Fitting a helical minibinder to protein adenylyltransferase

This site on a Methanobacteriales protein adenylyltransferase poses a mixed chemical problem. Its helices expose nonpolar side chains, while its edges offer charges and backbone groups. A two-helix binder must cover the former without stranding the latter away from water. Every structure and binding effect described here is computed, not measured.

Target sequence: MLSELFKTQERLNILHEVFLRDEIRVTEISKDTNTSKGLVSRFLKEMEKEGLLERKGLKYYNKNTPLVKAIKVMLNLNILKWEEISPSWAQSAALYGSWASGTNTDESDIDIWIKTDKAPSTHELNQLYSKLSSRTSSDVHILILTPEKLDDIKLNDPPFYNSLMKTSLVIEGEPV

Starting binder: MSELVSVFRRAARIYRRLMKRRIRRYARLGGPEGRRILRELLSMFRAFERLMEEVEKVLEEEEE

A model of the two together, with the target as the first chain:
């Protein structure tokens, strides 16, 4: 039963580690969750049976099903917890790229745009990067969208502008 | 245990709110590309909601 995968803290810890990885091994998950190899092995087999993972030998890989993408997006939002770190100078903010689509792996960058009237100071931006780095080991890319920057993108790179409109997951404020 | 349930419910509530807004935006956008993206978002949302309905039943049983 798919819902059984979310029943205990140990299972949620395993799910979290599994969905952040490209390649999944029982021994690594066991170590990183401080959970027995036997329990982890049975849980990963259950995840495969429920259609979340594909096994190739001793390794598992996430399947790119609608459900897996949805779970990844939920976990990504929970890792970010934007409301706790949102800077006062941000009018709107969104995820884009793989973190917004639920196709991310442990090698994916976190793509964020922030809409603001005036570009933040270097100090303000560094404070935000510091808070983000405490929540994830992934590289963070922040695109600052001032009115001038938005006008420039709309005029000189319409495909990119359209991509932001179409792929963004708005986490604060309004869309582009 | 109750902390775990609280964290899970909060994460799911945020996802639901933000994804509903995203879906509504694409529903208004239109066009072949917009419809393709909307179909994917709806498929993800429906799968998520079916899961959450079952997970809530399990979580309610464990709270006792």
């Amino acid at each position: 039963m798919l819902s059984e995968l979310f029943k205990t803290q140990e299972r949620l810890n395993i799910l979290h580690e599994v969905f952040l990885r490209d390649e999944i091994r029982v021994t690594e998950i066991s170590k990183d969750t401080n959970t027995s190899k036997g329990l982890v092995s049975r849980f990963l087999k259950e995840m495969e049976k429920e259609g979340l993972l594909e096994r190739k030998g001793l390794k598992y890989y996430n399947k790119n099903t609608p459900l897996v993408k949805a779970i990844k997006v939920m976990l990504n939002l929970n890792i970010l917890k934007w409301e706790e770190i949102s800077p006062s100078w941000a009018q709107s903010a969104a995820l884009y790229g793989s973190w917004a689509s639920g196709t991310n792996t442990d090698e994916s960058d976190i793509d964020i745009w922030i809409k603001t009237d005036k570009a933040p100071s270097t100090h303000e931006l560094n404070q935000l990067y510091s808070k983000l780095s405490s929540r994830t080991s992934s590289d963070v890319h922040i695109l600052i969208l001032t009115p001038e920057k938005l006008d420039d993108i709309k005029l000189n790179d319409p495909p990119f502008y359209n991509s932001l409109m179409k792929t963004s997951l708005v986490i604060e404020g309004e869309p582009v | 245990m109750s902390e775990l349930v609280s964290v899970f419910r909060r994460a799911a509530r945020i996802y639901r709110r933000l994804m509903k807004r995203r879906i509504r935006r694409y529903a208004r956008l239109g066009g072949p590309e917009g419809r393709r993206i909307l179909r994917e978002l709806l498929s993800m949302f429906r799968a998520f909601e079916r899961l959450m309905e079952e997970v809530e039943k399990v979580l309610e049983e464990e709270e006792e």

Each round mutates the template, the best design so far, and is compared with it. Mutated residues are the binder's, and the residues they touch are the target's.

Problem: The first round tries Glu33Asp/Ile37Trp/Ala47Tyr/Val58Ser. Glu33 and Ile37 rest against target Lys166, Ala47 against Leu67, and Val58 against Lys7. What happens when all four change?

Solution: The set is predicted to be strongly deleterious, leaving no reliable binding geometry. The two new rings may crowd the interface, though no single mutation can be blamed.

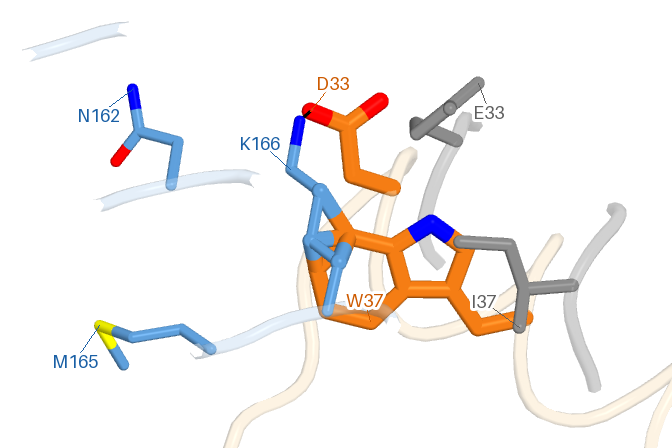
Ile37Trp and Glu33Asp near target Asn162, Met165 and Lys166, with old side chains gray, new ones orange and target residues blue. These views use one predicted model apiece and draw its polar contacts as dashes; only those that persist from model to model count as bonds in the text.

Problem: Leu4 lies against target Gln9 and Leu12. What does Leu4Gly do?

Solution: It is predicted to be beneficial and enters the template. The glycine backbone hydrogen-bonds to target Gln9, while binder Ser2 bonds to the backbone of target Lys7 and binder Val5 touches that lysine. Removing the side chain probably lets the binder's N-terminus settle closer.

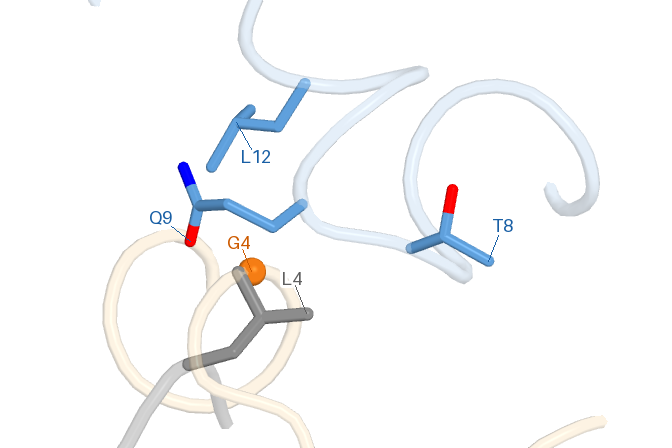
Leu4Gly beside target Thr8, Gln9 and Leu12.

Problem: Ala12 grazes target Met74, Arg21 bonds to the Gly173 backbone, Arg22 bonds to the backbones of Ala100, Thr167 and Ser168, and Leu51 nestles among Leu2, Phe6, Leu67 and Ile71. How does Ala12Val/Arg21Trp/Arg22Pro/Leu51Ile fare?

Solution: The predicted effect is severely deleterious, with no dependable complex. Proline is a plausible culprit, since it disrupts helices and cannot donate hydrogen bonds.

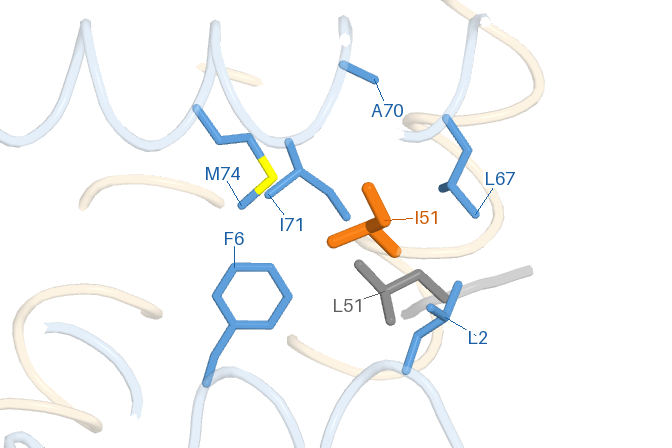
Leu51Ile among target Leu2, Phe6, Leu67, Ala70, Ile71 and Met74.

Problem: Met44 covers target Pro66, Lys69 and Ala70. What follows from Met44Glu?

Solution: The mutation is predicted to be neutral, so the template stands. Glutamate still touches target Pro66 and Lys69 but leaves Ala70. Binder Glu40 loses its salt bridge to target Lys69, and binder Ser2 and Val5 release target Lys7. These losses do not explain the unchanged outcome.

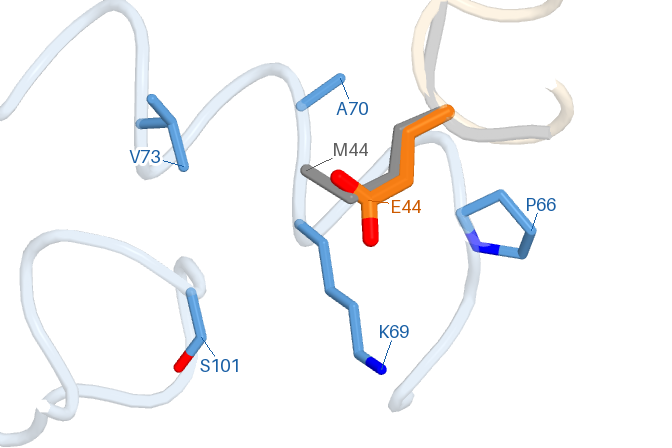
Met44Glu near target Pro66, Lys69, Ala70 and Val73.

Problem: Consider Glu3Arg/Arg22Tyr/Glu33Ala/Glu54Arg. Glu3 brushes target Gln9, Arg22 makes its backbone bonds and leans on Leu169, Glu33 touches Lys166, and Glu54 skims Leu2 and Ser3. What is the net effect?

Solution: Together they are predicted to be neutral and are not kept. Binder Arg3 and Ala33 make no lasting contact. Tyr22 bonds to the target Thr167 backbone and lies along Thr167 to Leu169, while Arg54 touches target Leu2 and pairs with Glu50. Gains may offset losses.

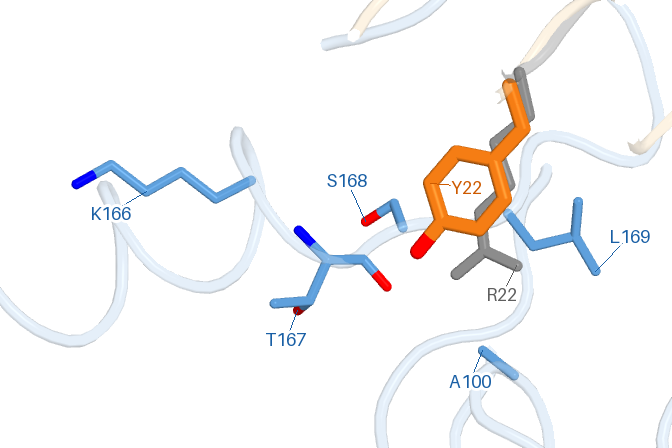
Arg22Tyr beside target Ala100 and Lys166 to Leu169.

Problem: Arg22 still bonds to the backbones of target Ala100, Thr167 and Ser168. What about Arg22Phe alone?

Solution: This mutation is predicted to be deleterious. The ring lies along target Thr167 to Leu169 but forms no hydrogen bond, suggesting that these backbone groups need a polar partner.

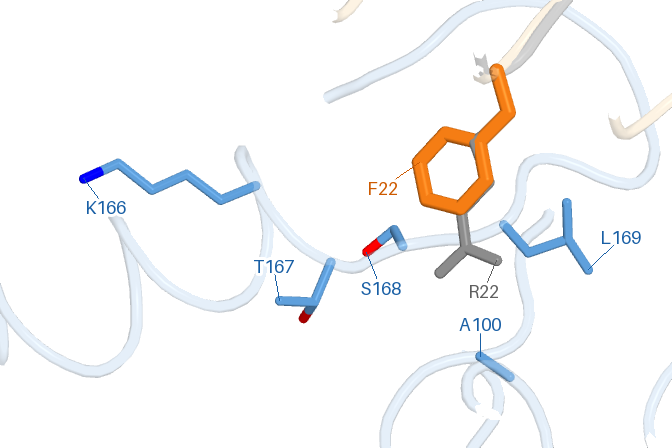
Arg22Phe beside target Ala100 and Lys166 to Leu169.

Problem: Tyr15 sits on target Ala70, Val73, Met74 and Leu77. How does Tyr15Phe compare?

Solution: The prediction is neutral, and tyrosine stays. Phenylalanine covers the same nonpolar patch, so the hydroxyl seems dispensable. Elsewhere, binder Glu33 gains a salt bridge to target Lys166, and binder Tyr26 loses its bond to target Thr167.

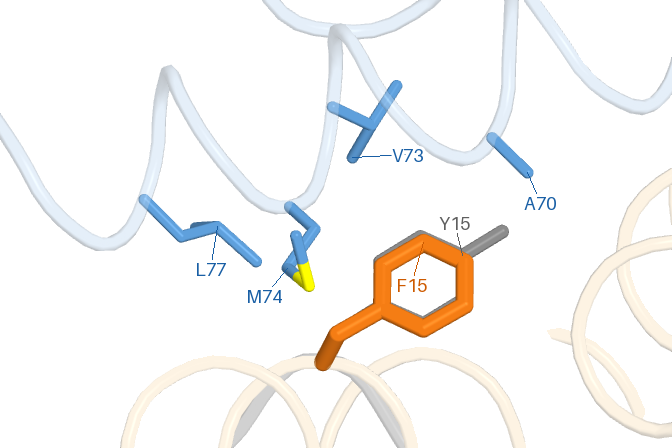
Tyr15Phe against target Ala70, Val73, Met74 and Leu77.

Problem: Tyr26 leans on target Lys166 and bonds to the backbones of Lys166 and Thr167. Where does Tyr26Asn lead?

Solution: Predicted to be beneficial, it joins the template. Asparagine hardly reaches target Lys166, but binder Leu29 now rests on that lysine and binder Glu33 forms a salt bridge with it. Binder Arg21 releases target Gly173. The smaller side chain may let its neighbours close around the lysine.

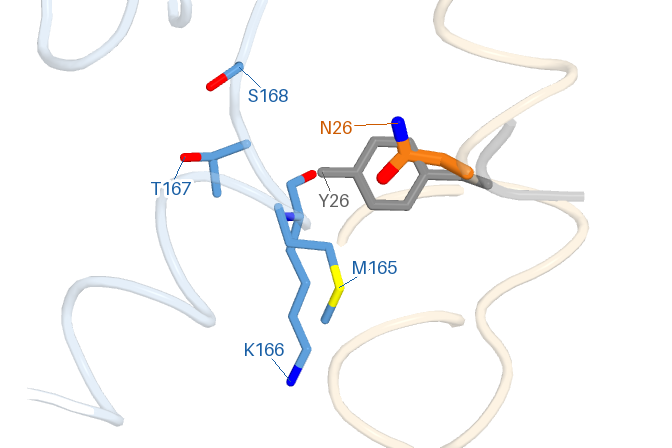
Tyr26Asn near target Met165 to Ser168.

Problem: Val55 touches target Ser3 and Phe6. What comes of Val55Ala?

Solution: A neutral effect is predicted, and valine stays. Alanine retains only target Phe6, so the Ser3 contact probably contributes little.

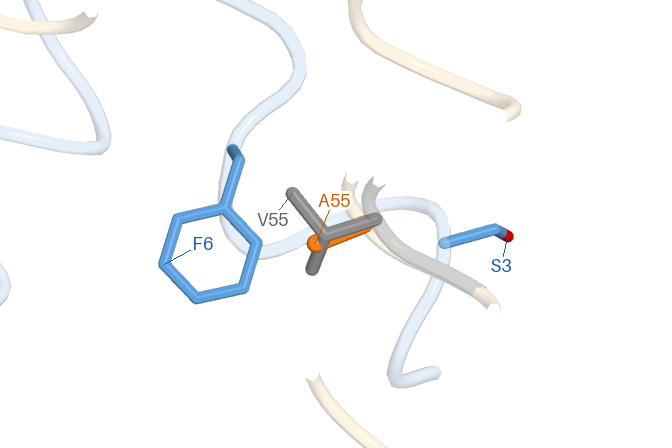
Val55Ala beside target Ser3 and Phe6.

Problem: Val5 grazes target Lys7 and Leu12, Val7 grazes Asn78, Val58 touches Ser3 and Lys7, and Glu62 forms a salt bridge with Lys7. How does Val5Phe/Val7Thr/Val58Arg/Glu62Leu perform?

Solution: The combination is predicted to be beneficial and becomes the template. Binder Phe5 spreads over target Ser3, Phe6 and Lys7, with a backbone bond to Phe6. Thr7 bonds to target Gln9 and touches Leu12, while binder Gly4 trades Gln9 for the Lys7 backbone. Arg58 pairs with target Glu4, despite the like charge of nearby Lys7, and Leu62 loses contact. A closer grip on the target's N-terminal region is the likely gain, but no mutation can be credited separately.

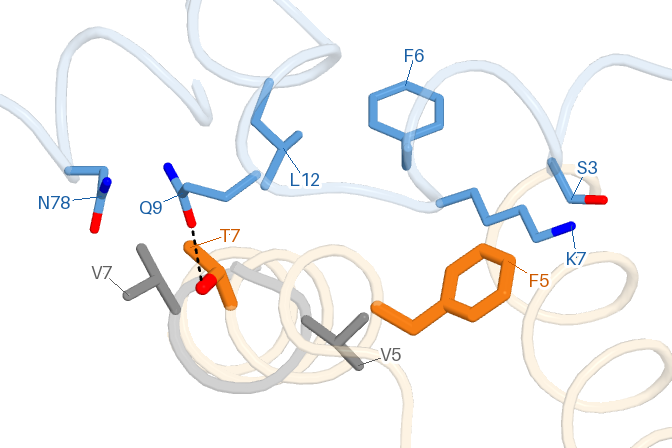
Val5Phe and Val7Thr near target Ser3, Phe6, Lys7, Gln9, Leu12 and Asn78.

Problem: Phe8 meets target Phe6 and Met74, Ala11 meets Met74 and Asn78, Arg22 makes its backbone bonds, and Glu54 lies along Met1 to Ser3. What results from Phe8Gln/Ala11Gly/Arg22Leu/Glu54Asp?

Solution: The set is predicted to be strongly deleterious, with no trustworthy placement of the binder. Lost aromatic packing, lost hydrogen bonds and a helix loosened by glycine could all contribute.

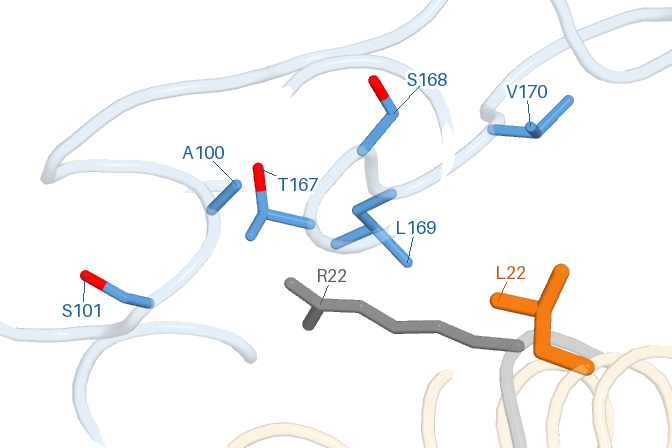
Arg22Leu, laid onto the template's pose, near target Ala100, Ser101 and Thr167 to Val170.

Problem: Ala11 faces target Met74 and Asn78. What does Ala11Lys do by itself?

Solution: It is predicted to be severely deleterious, and no convincing complex forms. A long, charged side chain probably cannot fit where a methyl group meets the target helix.

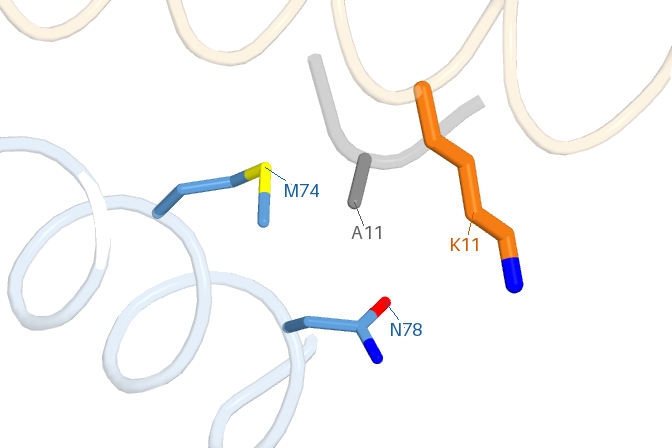
Ala11Lys, laid onto the template's pose, beside target Met74 and Asn78.

Problem: Next is Tyr15Met/Asn26Trp/Phe48Met/Glu54Gln. Tyr15 covers its nonpolar patch, Asn26 brushes target Lys166, Phe48 covers Ala70 and Met74, and Glu54 lies along Met1 to Ser3. Which way does this go?

Solution: The predicted result is deleterious. Both methionines keep the old partners, Met48 adding target Ile71, and Trp26 reaches target Met165 and Lys166. Gln54 holds only the target Ser3 backbone, and binder Ser2, Glu3 and Thr7 lose contacts. Flexible methionines may fill the surface less well than rings, though the cause is not isolated.

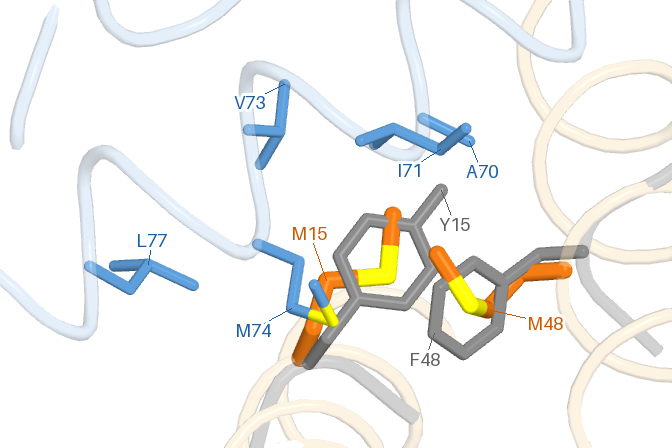
Tyr15Met and Phe48Met against target Ala70, Ile71, Val73, Met74 and Leu77.

Problem: Arg22 bonds to the backbones of target Ala100, Thr167 and Ser168. How does Arg22Trp compare?

Solution: It is predicted to be neutral, and arginine stays. Tryptophan covers target Ala100 and Thr167 to Leu169 and bonds to the Lys166 and Ser168 backbones, while binder Asn26 also bonds to target Lys166. Like tyrosine and unlike phenylalanine, it combines reach with hydrogen bonding, which may explain the tolerance.

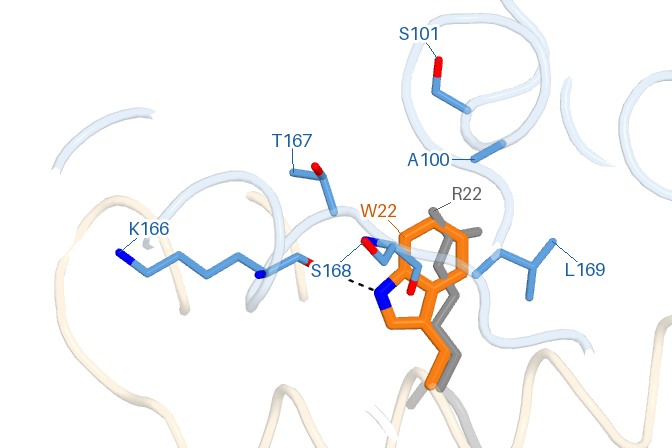
Arg22Trp beside target Ala100, Ser101 and Lys166 to Leu169.

Problem: Phe5 and Phe8 both touch target Phe6, Arg22 makes its backbone bonds, and Glu33 pairs with Lys166. What is the effect of Phe5Leu/Phe8Asn/Arg22Asn/Glu33Ala?

Solution: A strongly deleterious effect is predicted, without a credible bound arrangement. Target Phe6 loses two aromatic partners, and asparagine may be too short to replace arginine, but these effects cannot be separated.

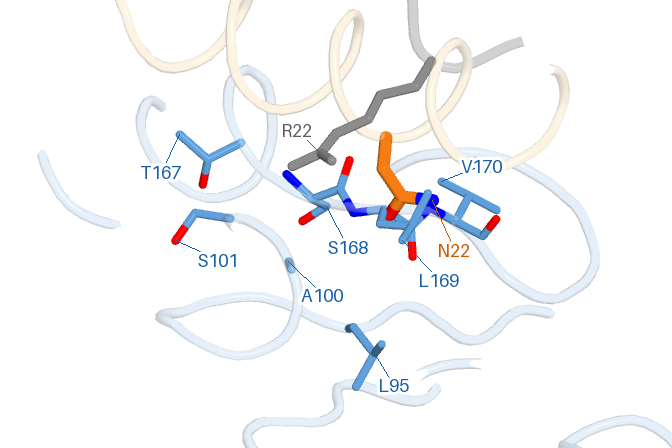
Arg22Asn, laid onto the template's pose, near target Ala100, Ser101 and Thr167 to Val170.

Problem: Gly31, in the loop between the binder's helices, has no lasting target contact. What does Gly31Ser bring?

Solution: The mutation is predicted to be neutral and is not kept. Serine only skims target Lys166, probably too lightly to matter, and binder Glu3 slips off target Gln9.

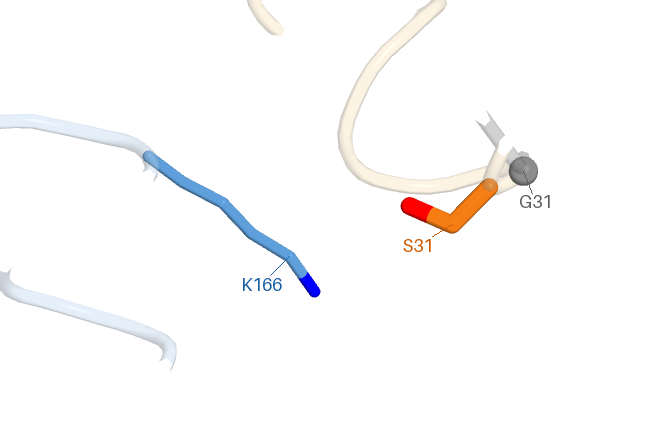
Gly31Ser near target Lys166.

Problem: Tyr15 still covers target Ala70, Val73, Met74 and Leu77. How does Tyr15Phe fare in the current template?

Solution: Again it is predicted to be neutral, and tyrosine stays. The ring keeps the same partners, although binder Glu3 leaves target Gln9. The ring appears to matter more than its hydroxyl.

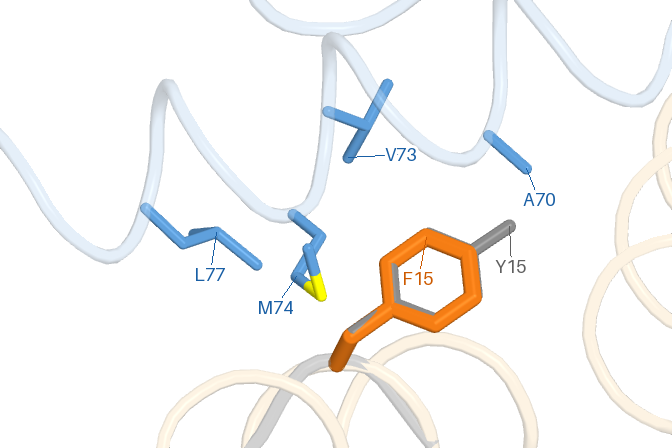
Tyr15Phe against target Ala70, Val73, Met74 and Leu77.

The best design carries Leu4Gly/Val5Phe/Val7Thr/Tyr26Asn/Val58Arg/Glu62Leu. It is predicted to bind far better than the starting design, with a confidently modelled interface.

Final binder: MSEGFSTFRRAARIYRRLMKRRIRRNARLGGPEGRRILRELLSMFRAFERLMEEVEKRLEELEE

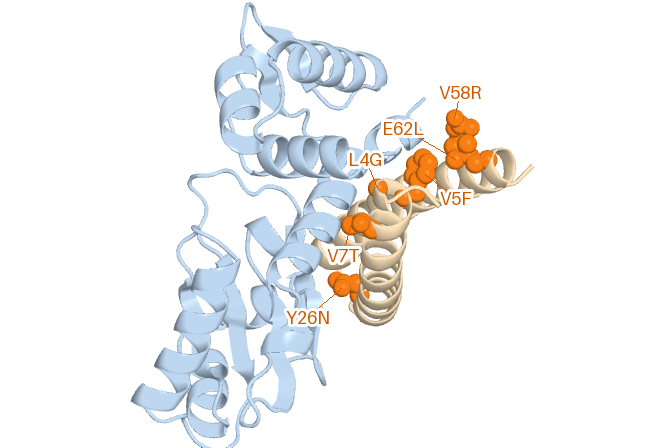
The final complex, with the target pale blue, the binder pale orange and side chains that differ from the start as orange spheres.

The predictions favor a nonpolar centre, with binder Phe8, Tyr15, Leu18, Phe48 and Leu51 covering the surface around target Phe6, Leu67, Ala70, Met74 and Leu77. Binder position 15 accepts tyrosine or phenylalanine, and position 11 suits a small alanine. Position 22 favors a long hydrogen-bond donor, arginine or tryptophan, facing the target backbone around Thr167 and Ser168.

At the edges, the predictions favor binder Gly4 near the target's N-terminal region, and Asn26, with Leu29 and Glu33 around target Lys166. Phe5, Thr7, Arg58 and Leu62 are supported only as a group, while binder positions 31, 44 and 55 tolerate the mutations tried. They argue against lysine at binder position 11 and phenylalanine at 22 and, less certainly, against proline in the first helix or replacing the central aromatic rings.